# Fitting a minibinder to a Chryseobacterium aspartic protease

The starting design is a 65-residue minibinder with a short strand followed by two helices. Its target is a retropepsin-like aspartic protease from Chryseobacterium, possibly a single domain of the full protein. All structures here are computed, and so is every gain, loss or tie; nothing has been measured.

Target sequence: MKLKYLFVLLFFSIFTDAQNSFELEDTEKTVIPFKLIANLIFVPVNINGADLTFMLDTGVAETSIFSLENQELTLPNVEKIKFSGLGGTASIDGFRSDNNVARIGKNFINRSATLYIITEQDFNISSHVGIPVNGIIGYHFFKNHPIVIDYYNRKITVYHHEDIFRKKLKGLKRLTSQLKKTNLICLPMWK

Starting design: DVVKSAGMINLLLFFVEIRIEDVEEEIAAAKADGSEEAKKEIKKLEKQLPRLYKLQARLDEMANN

Folding the sequences together gives this model.
Amino acid sequence: MKLKYLFVLLFFSIFTDAQNSFELEDTEKTVIPFKLIANLIFVPVNINGADLTFMLDTGVAETSIFSLENQELTLPNVEKIKFSGLGGTASIDGFRSDNNVARIGKNFINRSATLYIITEQDFNISSHVGIPVNGIIGYHFFKNHPIVIDYYNRKITVYHHEDIFRKKLKGLKRLTSQLKKTNLICLPMWK
Amino acid sequence: DVVKSAGMINLLLFFVEIRIEDVEEEIAAAKADGSEEAKKEIKKLEKQLPRLYKLQARLDEMANN
Repeated sequence: MKLKYLFVLLFFSIFTDAQNSFELEDTEKTVIPFKLIANLIFVPVNINGADLTFMLDTGVAETSIFSLENQELTLPNVEKIKFSGLGGTASIDGFRSDNNVARIGKNFINRSATLYIITEQDFNISSHVGIPVNGIIGYHFFKNHPIVIDYYNRKITVYHHEDIFRKKLKGLKRLTSQLKKTNLICLPMWK
Repeated sequence: DVVKSAGMINLLLFFVEIRIEDVEEEIAAAKADGSEEAKKEIKKLEKQLPRLYKLQARLDEMANN
């Protein structure tokens, strides 16, 4: 009986998606085009079938929605929460939604995404940037995958594993020393 | 119940400060215009500005250790 249960546990582990993590499906790498406006990176993100636009920010962990900008979005498992900083006792109100499907490009998918909703009415990114911006995507975007941000060509390349990334980085270092125009930023996989 | 995120608070503060600057610039431009449409816009923007200052102060308090 123990051996039967062991096989069942292994099968469940193999087919279980990572909680609140983007995973690269069916490919060793993918390329995500982005818009660069005022030195800010904007990526298209599909959330539960809705096509949205998010600002990429490495300074936050959380993925948050600030405005739907006339989009309709259904959010499951909504709970009221508060946001606070490290100091003081003040907070702002918001919501948490769990088990969303977030898709970036063809192959980069979070099938159990946690989204936060900031309901502050006086906050608006879109008016500053001049395009509809629905939210901020934090470093969970690239938590488990090495990425390369190419500001010149306005694309993000996501690699499946560290070994694939190291191979590409070796080739890229040689090419970059020859093509000093390229602004490439490699972000740490774990931070 | 409570999410502690210095990064989110700092990001909100960054954009609120930008919004304040944008509103102040729009007011200045509308004053230079002087049209009746611009005067209506000034009244709208001047109602927003005190709320933005209060939000900035609240976020700044949250951002300080």

The binder's strand pairs with the target's K82 and S84 through backbone hydrogen bonds. Helix 1 lays M8, L11, L12 and F15 across a hydrophobic surface that includes the target's V60, F66, F123 and I136. Helix 2 runs from the target's D122 to its A90, S91 and I92.

Each candidate is made from the working design, the best so far, and replaces it only by ranking better.

## The binding faces of the two helices

What does L12W+R58T do? The candidate comes out far behind in the prediction, with no reliable placement on the target. In the starting design, L12 rests against the target's F66 and F123, and R58 hydrogen-bonds to the backbone of the target's S91. Tryptophan may be too bulky for the first site and threonine too short for the second, but their effects cannot be separated.

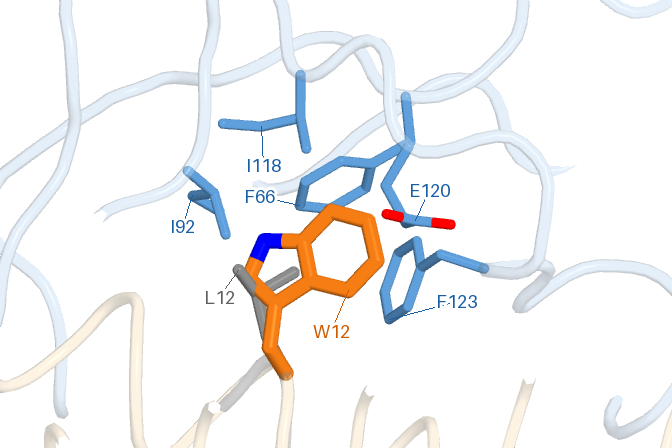
L12W overlaid on the earlier pose near the target's F66, I118 and F123, with the old side chain gray, the new one orange and target residues blue. Only one of the repeated predictions is pictured each time, with dashes for its possible hydrogen bonds; the discussion ignores those that don't recur across predictions.

How does I9K+M62F fare? Predicted binding is sharply reduced, and the binder's position becomes uncertain. I9 normally lies against the target's S84, and M62 against its A90, S91 and I92. A charge at the first position or a rigid ring in place of flexible methionine could each spoil the fit.

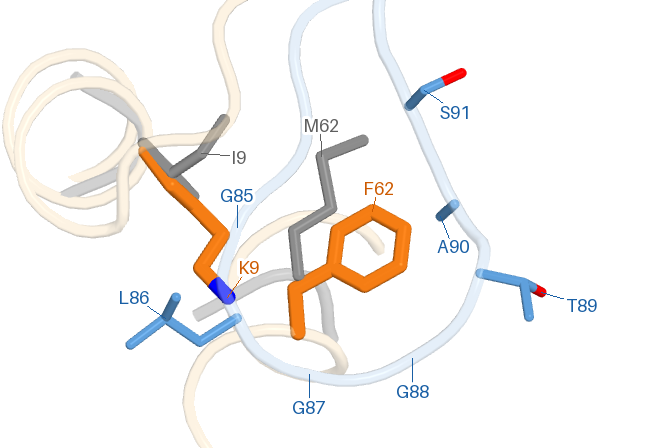
M62F and I9K overlaid on the earlier pose, beside the target's loop from G85 to S91.

And L12I+R19F+D22S+R58F? It ranks far worse and yields no trustworthy pose. The substitutions reshape the hydrophobic side chain at 12, shorten the residue that hydrogen-bonds to the target's H128, and replace both arginines with rings. R19 only grazes the target to begin with, but no single substitution can be blamed here.

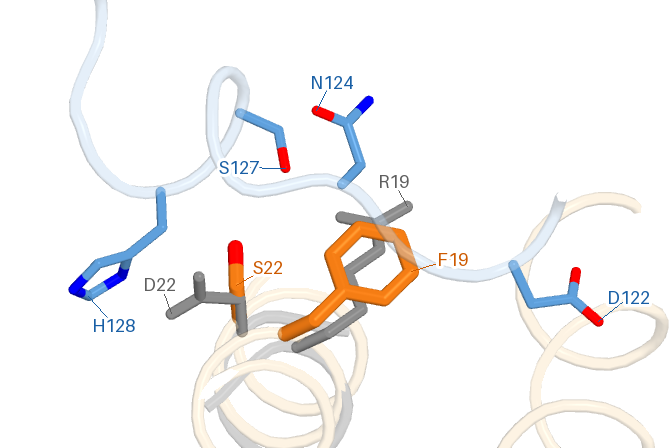
R19F and D22S overlaid on the earlier pose, with the target's D122, N124, S127 and H128.

What happens with M8L alone? Predicted binding is improved, and L8 enters the working design. Methionine leans on the target's F66, whereas leucine meets its V60, F83 and I118. The compact, branched side chain appears to sit better among these hydrophobic residues.

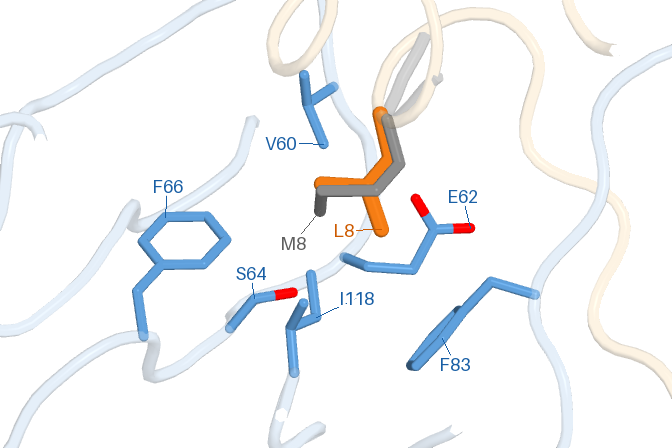
M8L among the target's V60, F66, F83 and I118.

What about R58F by itself? It is far inferior by the score, with no dependable binding position. In the working design, R58 only brushes the target's A90, S91, I92 and E120, so its contacts do not explain a loss this large. This partly polar edge may prefer a long, charged side chain. R58F could also account for the result of the earlier candidate containing it.

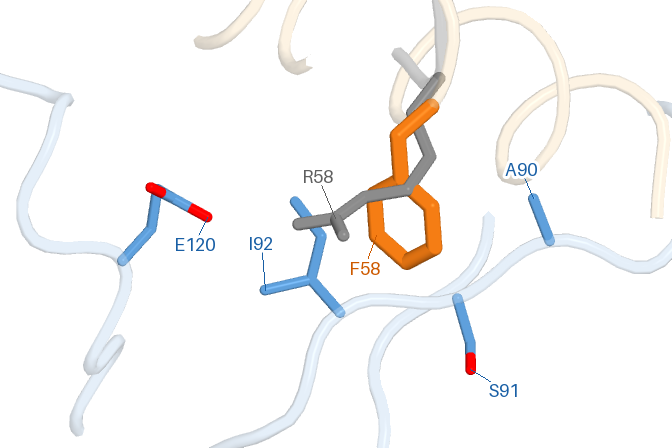
R58F overlaid on the earlier pose, near the target's A90, S91, I92 and E120.

## The polar edges of the interface

How does V2T+R19N compare? It comes out ahead in the prediction, and both substitutions are carried forward. Position 2 remains in light contact with the target's K82 and S84. Where R19 skimmed the target's S127, N19 hydrogen-bonds to the backbone of its D122 and N124. Nearby, the binder's F15 gains the target's F66 and I136 while losing L40. The asparagine's short amide is a plausible source of the gain, although it is not tested alone.

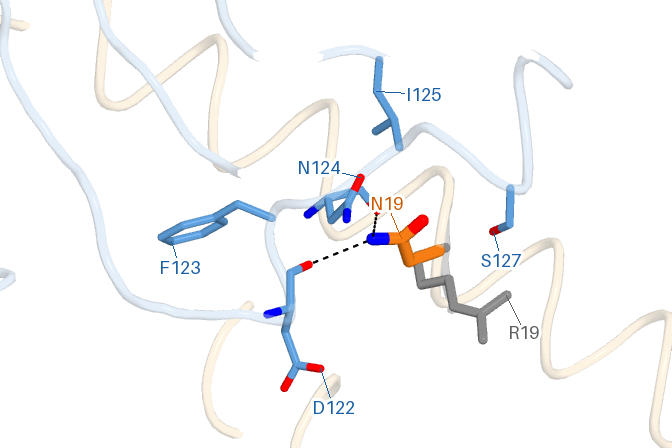
R19N beside the target's D122, N124 and S127.

What comes of L8I+L59D+E61Q+N65D? The combination is predicted to destabilize the complex severely, leaving the pose unresolved. Isoleucine moves the branch point of a side chain nestled among the target's V60, F83 and I118. L59D puts a charge where leucine touched the target's F123, which seems a likely cost. E61 and N65 lie at the rim, near the target's G88 to A90, and their share is unknown.

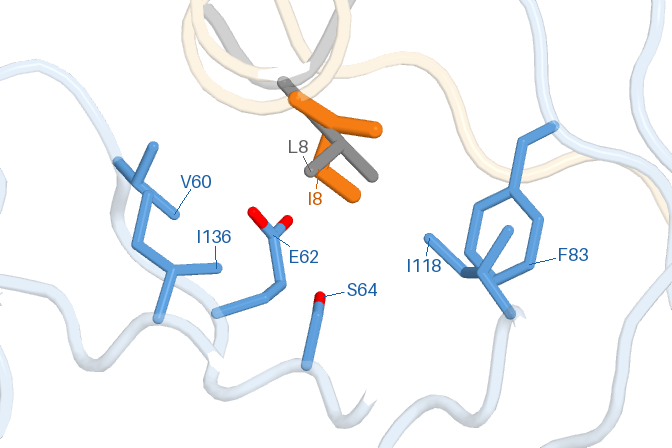
L8I with the target's V60, F83 and I118.

## The strand and the middle of helix 1

What is the effect of A6N+F15D? The candidate ranks much worse. N6 keeps the contact with the target's L86 and adds a hydrogen bond to its backbone. D15 hydrogen-bonds to the target's H128 and the backbone of N124 and I125, but gives up phenylalanine's contacts with M55, F66 and I136. The new bonds probably do not repay the cost of stripping water from a charge in hydrophobic surroundings.

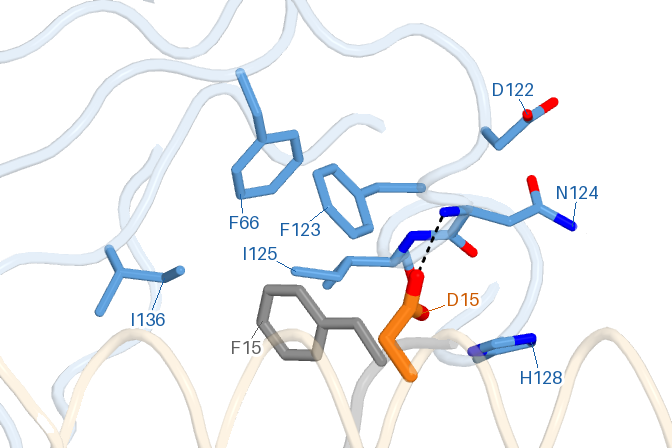
F15D with the target's F66, F123, N124, I125, H128 and I136.

Where does S5A+E61K land? It falls far behind in the prediction. A5 preserves the backbone pairing with the target's S84 but has no hydroxyl to bond with its E62. The binder's V3, L8 and I9 also lose contacts, suggesting that serine helps seat this whole end. However, E61K reverses a charge and loses a faint contact with the target's T89 and A90, so it may contribute too.

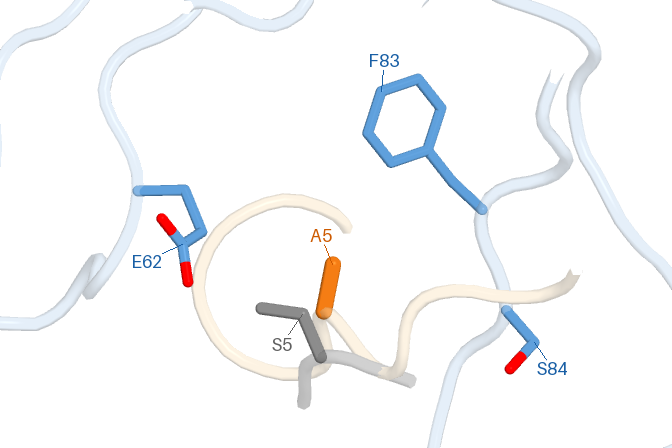
S5A beside the target's E62, F83 and S84.

What does F15I change? Predicted binding is essentially unchanged, and the working design keeps F15. Isoleucine holds on to the target's F123 and I125 but no longer reaches M55, F66 or I136. An aromatic ring therefore seems dispensable here, provided that a sizeable hydrophobic side chain takes its place.

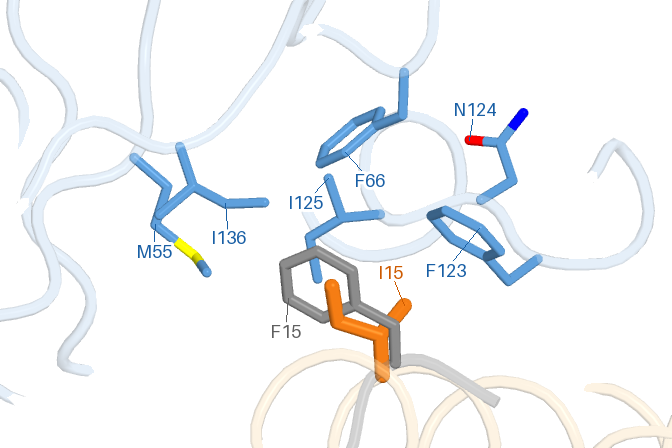
F15I among the target's M55, F66, F123, I125 and I136.

How about A6K+I9A? This candidate is inferior by the score. A6 had touched the target's L86 and I9 its S84, and neither replacement keeps a stable contact. The binder's K4 picks up L86, but F15 and N19 lose some of their interactions farther along. Small nonpolar contacts at the start of helix 1 may help hold the rest in position.

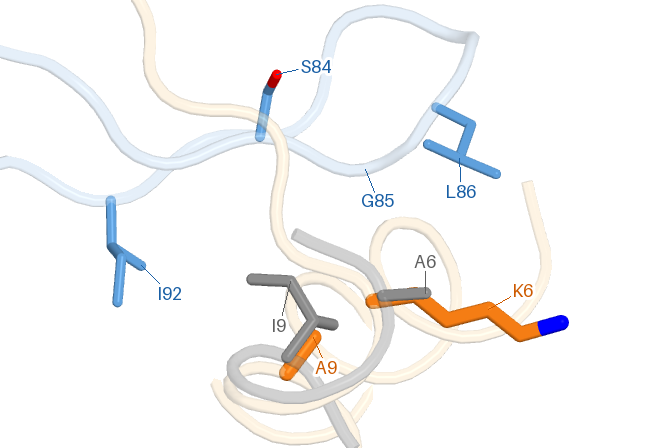
I9A and A6K near the target's S84, G85 and L86.

What follows from K4L+F15E? Predicted binding is reduced. Unlike the loosely engaged lysine, L4 lies against the target's E62 and F83 and pairs with the backbone of S84. The strand appears to slip, with T2 taking over backbone bonds from the binder's D1 and V3. E15, like aspartate before it, trades the target's M55, F66 and I136 for hydrogen bonds around N124, I125 and H128. Either the slip or the charge could be responsible.

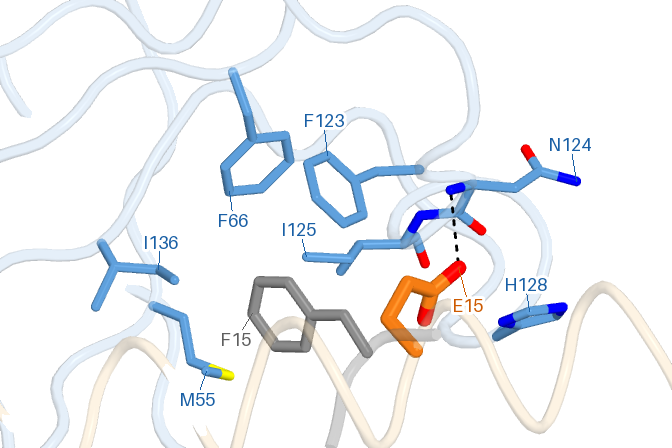
F15E with the target's M55, F66, N124, I125, H128 and I136.

And F15V+L52A? It ranks worse. V15 touches the target's F123 and I125, just as isoleucine did in the candidate that tied, while A52 retains little of leucine's contact with the target's D122. The loss may come from valine filling less space, from trimming position 52, or from both.

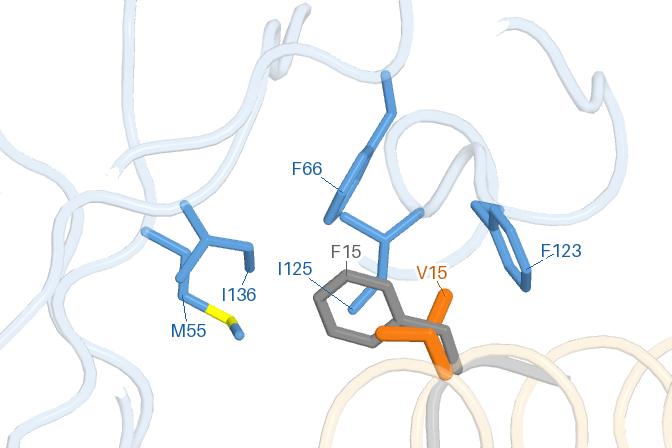
F15V with the target's M55, F66, F123, I125 and I136.

## The rim and the hydrophobic centre

How does D1R+R51K turn out? It comes out level in the prediction and is not adopted. R1 turns an unfavorable charge pairing with the target's E79 into a salt bridge, but approaches the target's positive R96. Meanwhile, K51 loses arginine's salt bridge to the target's D122. These effects may cancel, or each may simply be small.

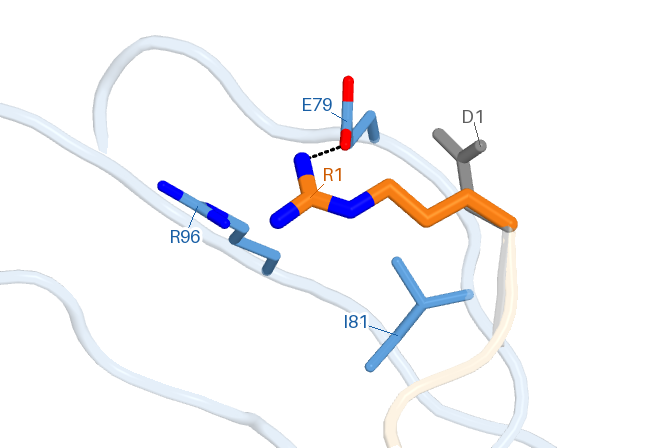
D1R near the target's E79, I81 and R96.

What does I18Y+M62G bring? Predicted binding is greatly reduced. Y18 keeps the contact with the target's H128 and adds a hydrogen bond, though the binder's D22 no longer rests against that histidine. G62 has no side chain to cover the target's A90, S91 and I92, and glycine also tends to weaken helices. That makes M62G the likelier cause, although the pair is not separated.

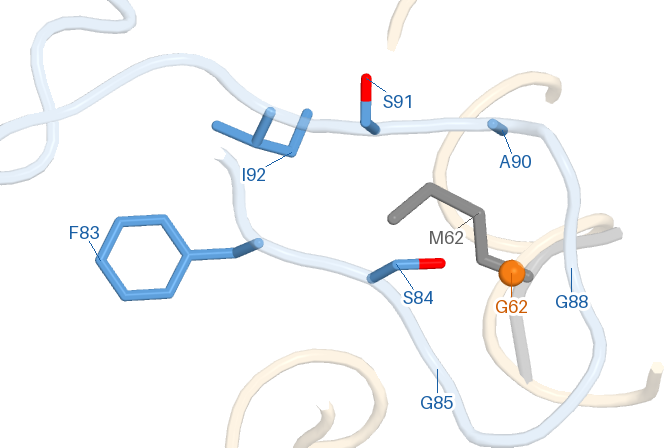
M62G beside the target's G85, G88, A90, S91 and I92.

What about F14W+V16I? The candidate ranks about the same, so neither substitution is kept. W14 reaches the target's L40, where F14 had no lasting contact, and I16 adds the target's D122 to the existing contact with F123. There seems to be room for larger side chains here, but the extra contact brings no clear predicted benefit.

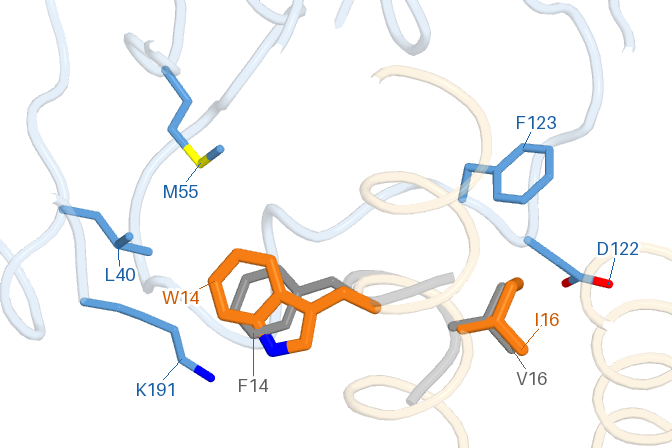
V16I and F14W near the target's L40, M55, D122 and F123.

How does D1S+L11V+P50K+N65Q do? It is predicted to stabilize the complex and becomes the working design. S1 replaces the like-charge pairing with the target's E79 by a hydrogen bond. V11 stays against the target's V60 and I136 while withdrawing from M55 and D57, and the binder's F14 now reaches the target's L40.

Neither K50 nor Q65 has a steady contact, although N65 had touched the target's G88. Removing a proline may steady helix 2, and serine plausibly relieves repulsion, but the credit belongs to the set.

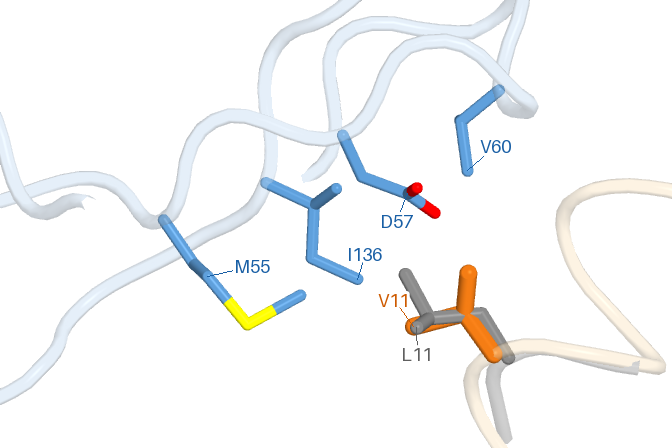
L11V with the target's M55, D57, V60 and I136.

What results from L8Y+F14W+R51E+L52G? It is far inferior by the score, and no convincing pose emerges. Tyrosine may crowd leucine's site against the target's F83 and I118. R51E turns a salt bridge with the target's D122 into a likely repulsion, and L52G puts a glycine inside helix 2. W14 enlarges the side chain beside the target's L40, but was part of an earlier tie, making it a weaker suspect.

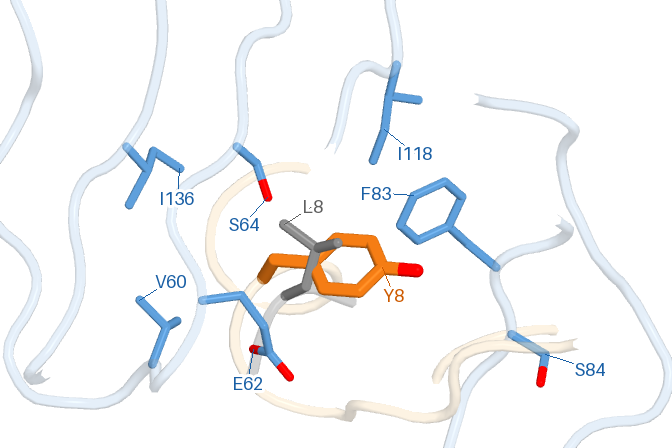
L8Y with the target's V60, F83, I118 and I136.

## The resulting complex

The best design overall carries D1S+V2T+M8L+L11V+R19N+P50K+N65Q. It ranks far better than the starting design, and its interface is predicted with confidence.

Final design: STVKSAGLINVLLFFVEINIEDVEEEIAAAKADGSEEAKKEIKKLEKQLKRLYKLQARLDEMANQ

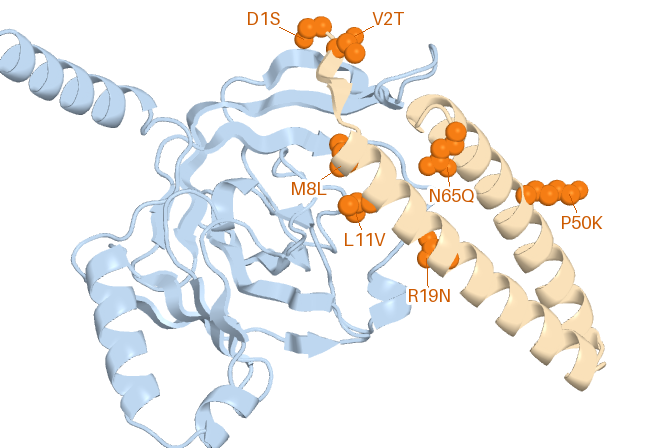
The whole final complex, with the target pale blue, the binder pale orange and the side chains that differ from the start as orange spheres.

## What this target wants from a binder

The predictions favor a short strand paired with the target's K82 and S84, followed by a helix with a hydrophobic face. Along that face, L8 meets the target's F83 and I118, V11 its V60 and I136, and L12 its I118 and F123. F15 spans the patch around the target's F123 and I125, where isoleucine does about as well. Leucine at 8 is the only gain shown by a substitution on its own.

Around this core, the favored design uses short polar side chains: S1 for the target's E79, S5 for its E62, N19 for the backbone of its N124, and D22 for its H128. On helix 2, it keeps R51 opposite the target's D122, R58 by the backbone of S91, and M62 against A90, S91 and I92.

The clearest thing to avoid is phenylalanine at 58. With less certainty, because these changes came in combinations, the predictions also disfavor acids at 15, 51 or 59, large rings at 8, 12 or 62, glycine in helix 2, and the loss of S5's hydroxyl or the nonpolar contacts at 6 and 9. They give little reason to trade hydrophobic contact at the centre for extra hydrogen bonds.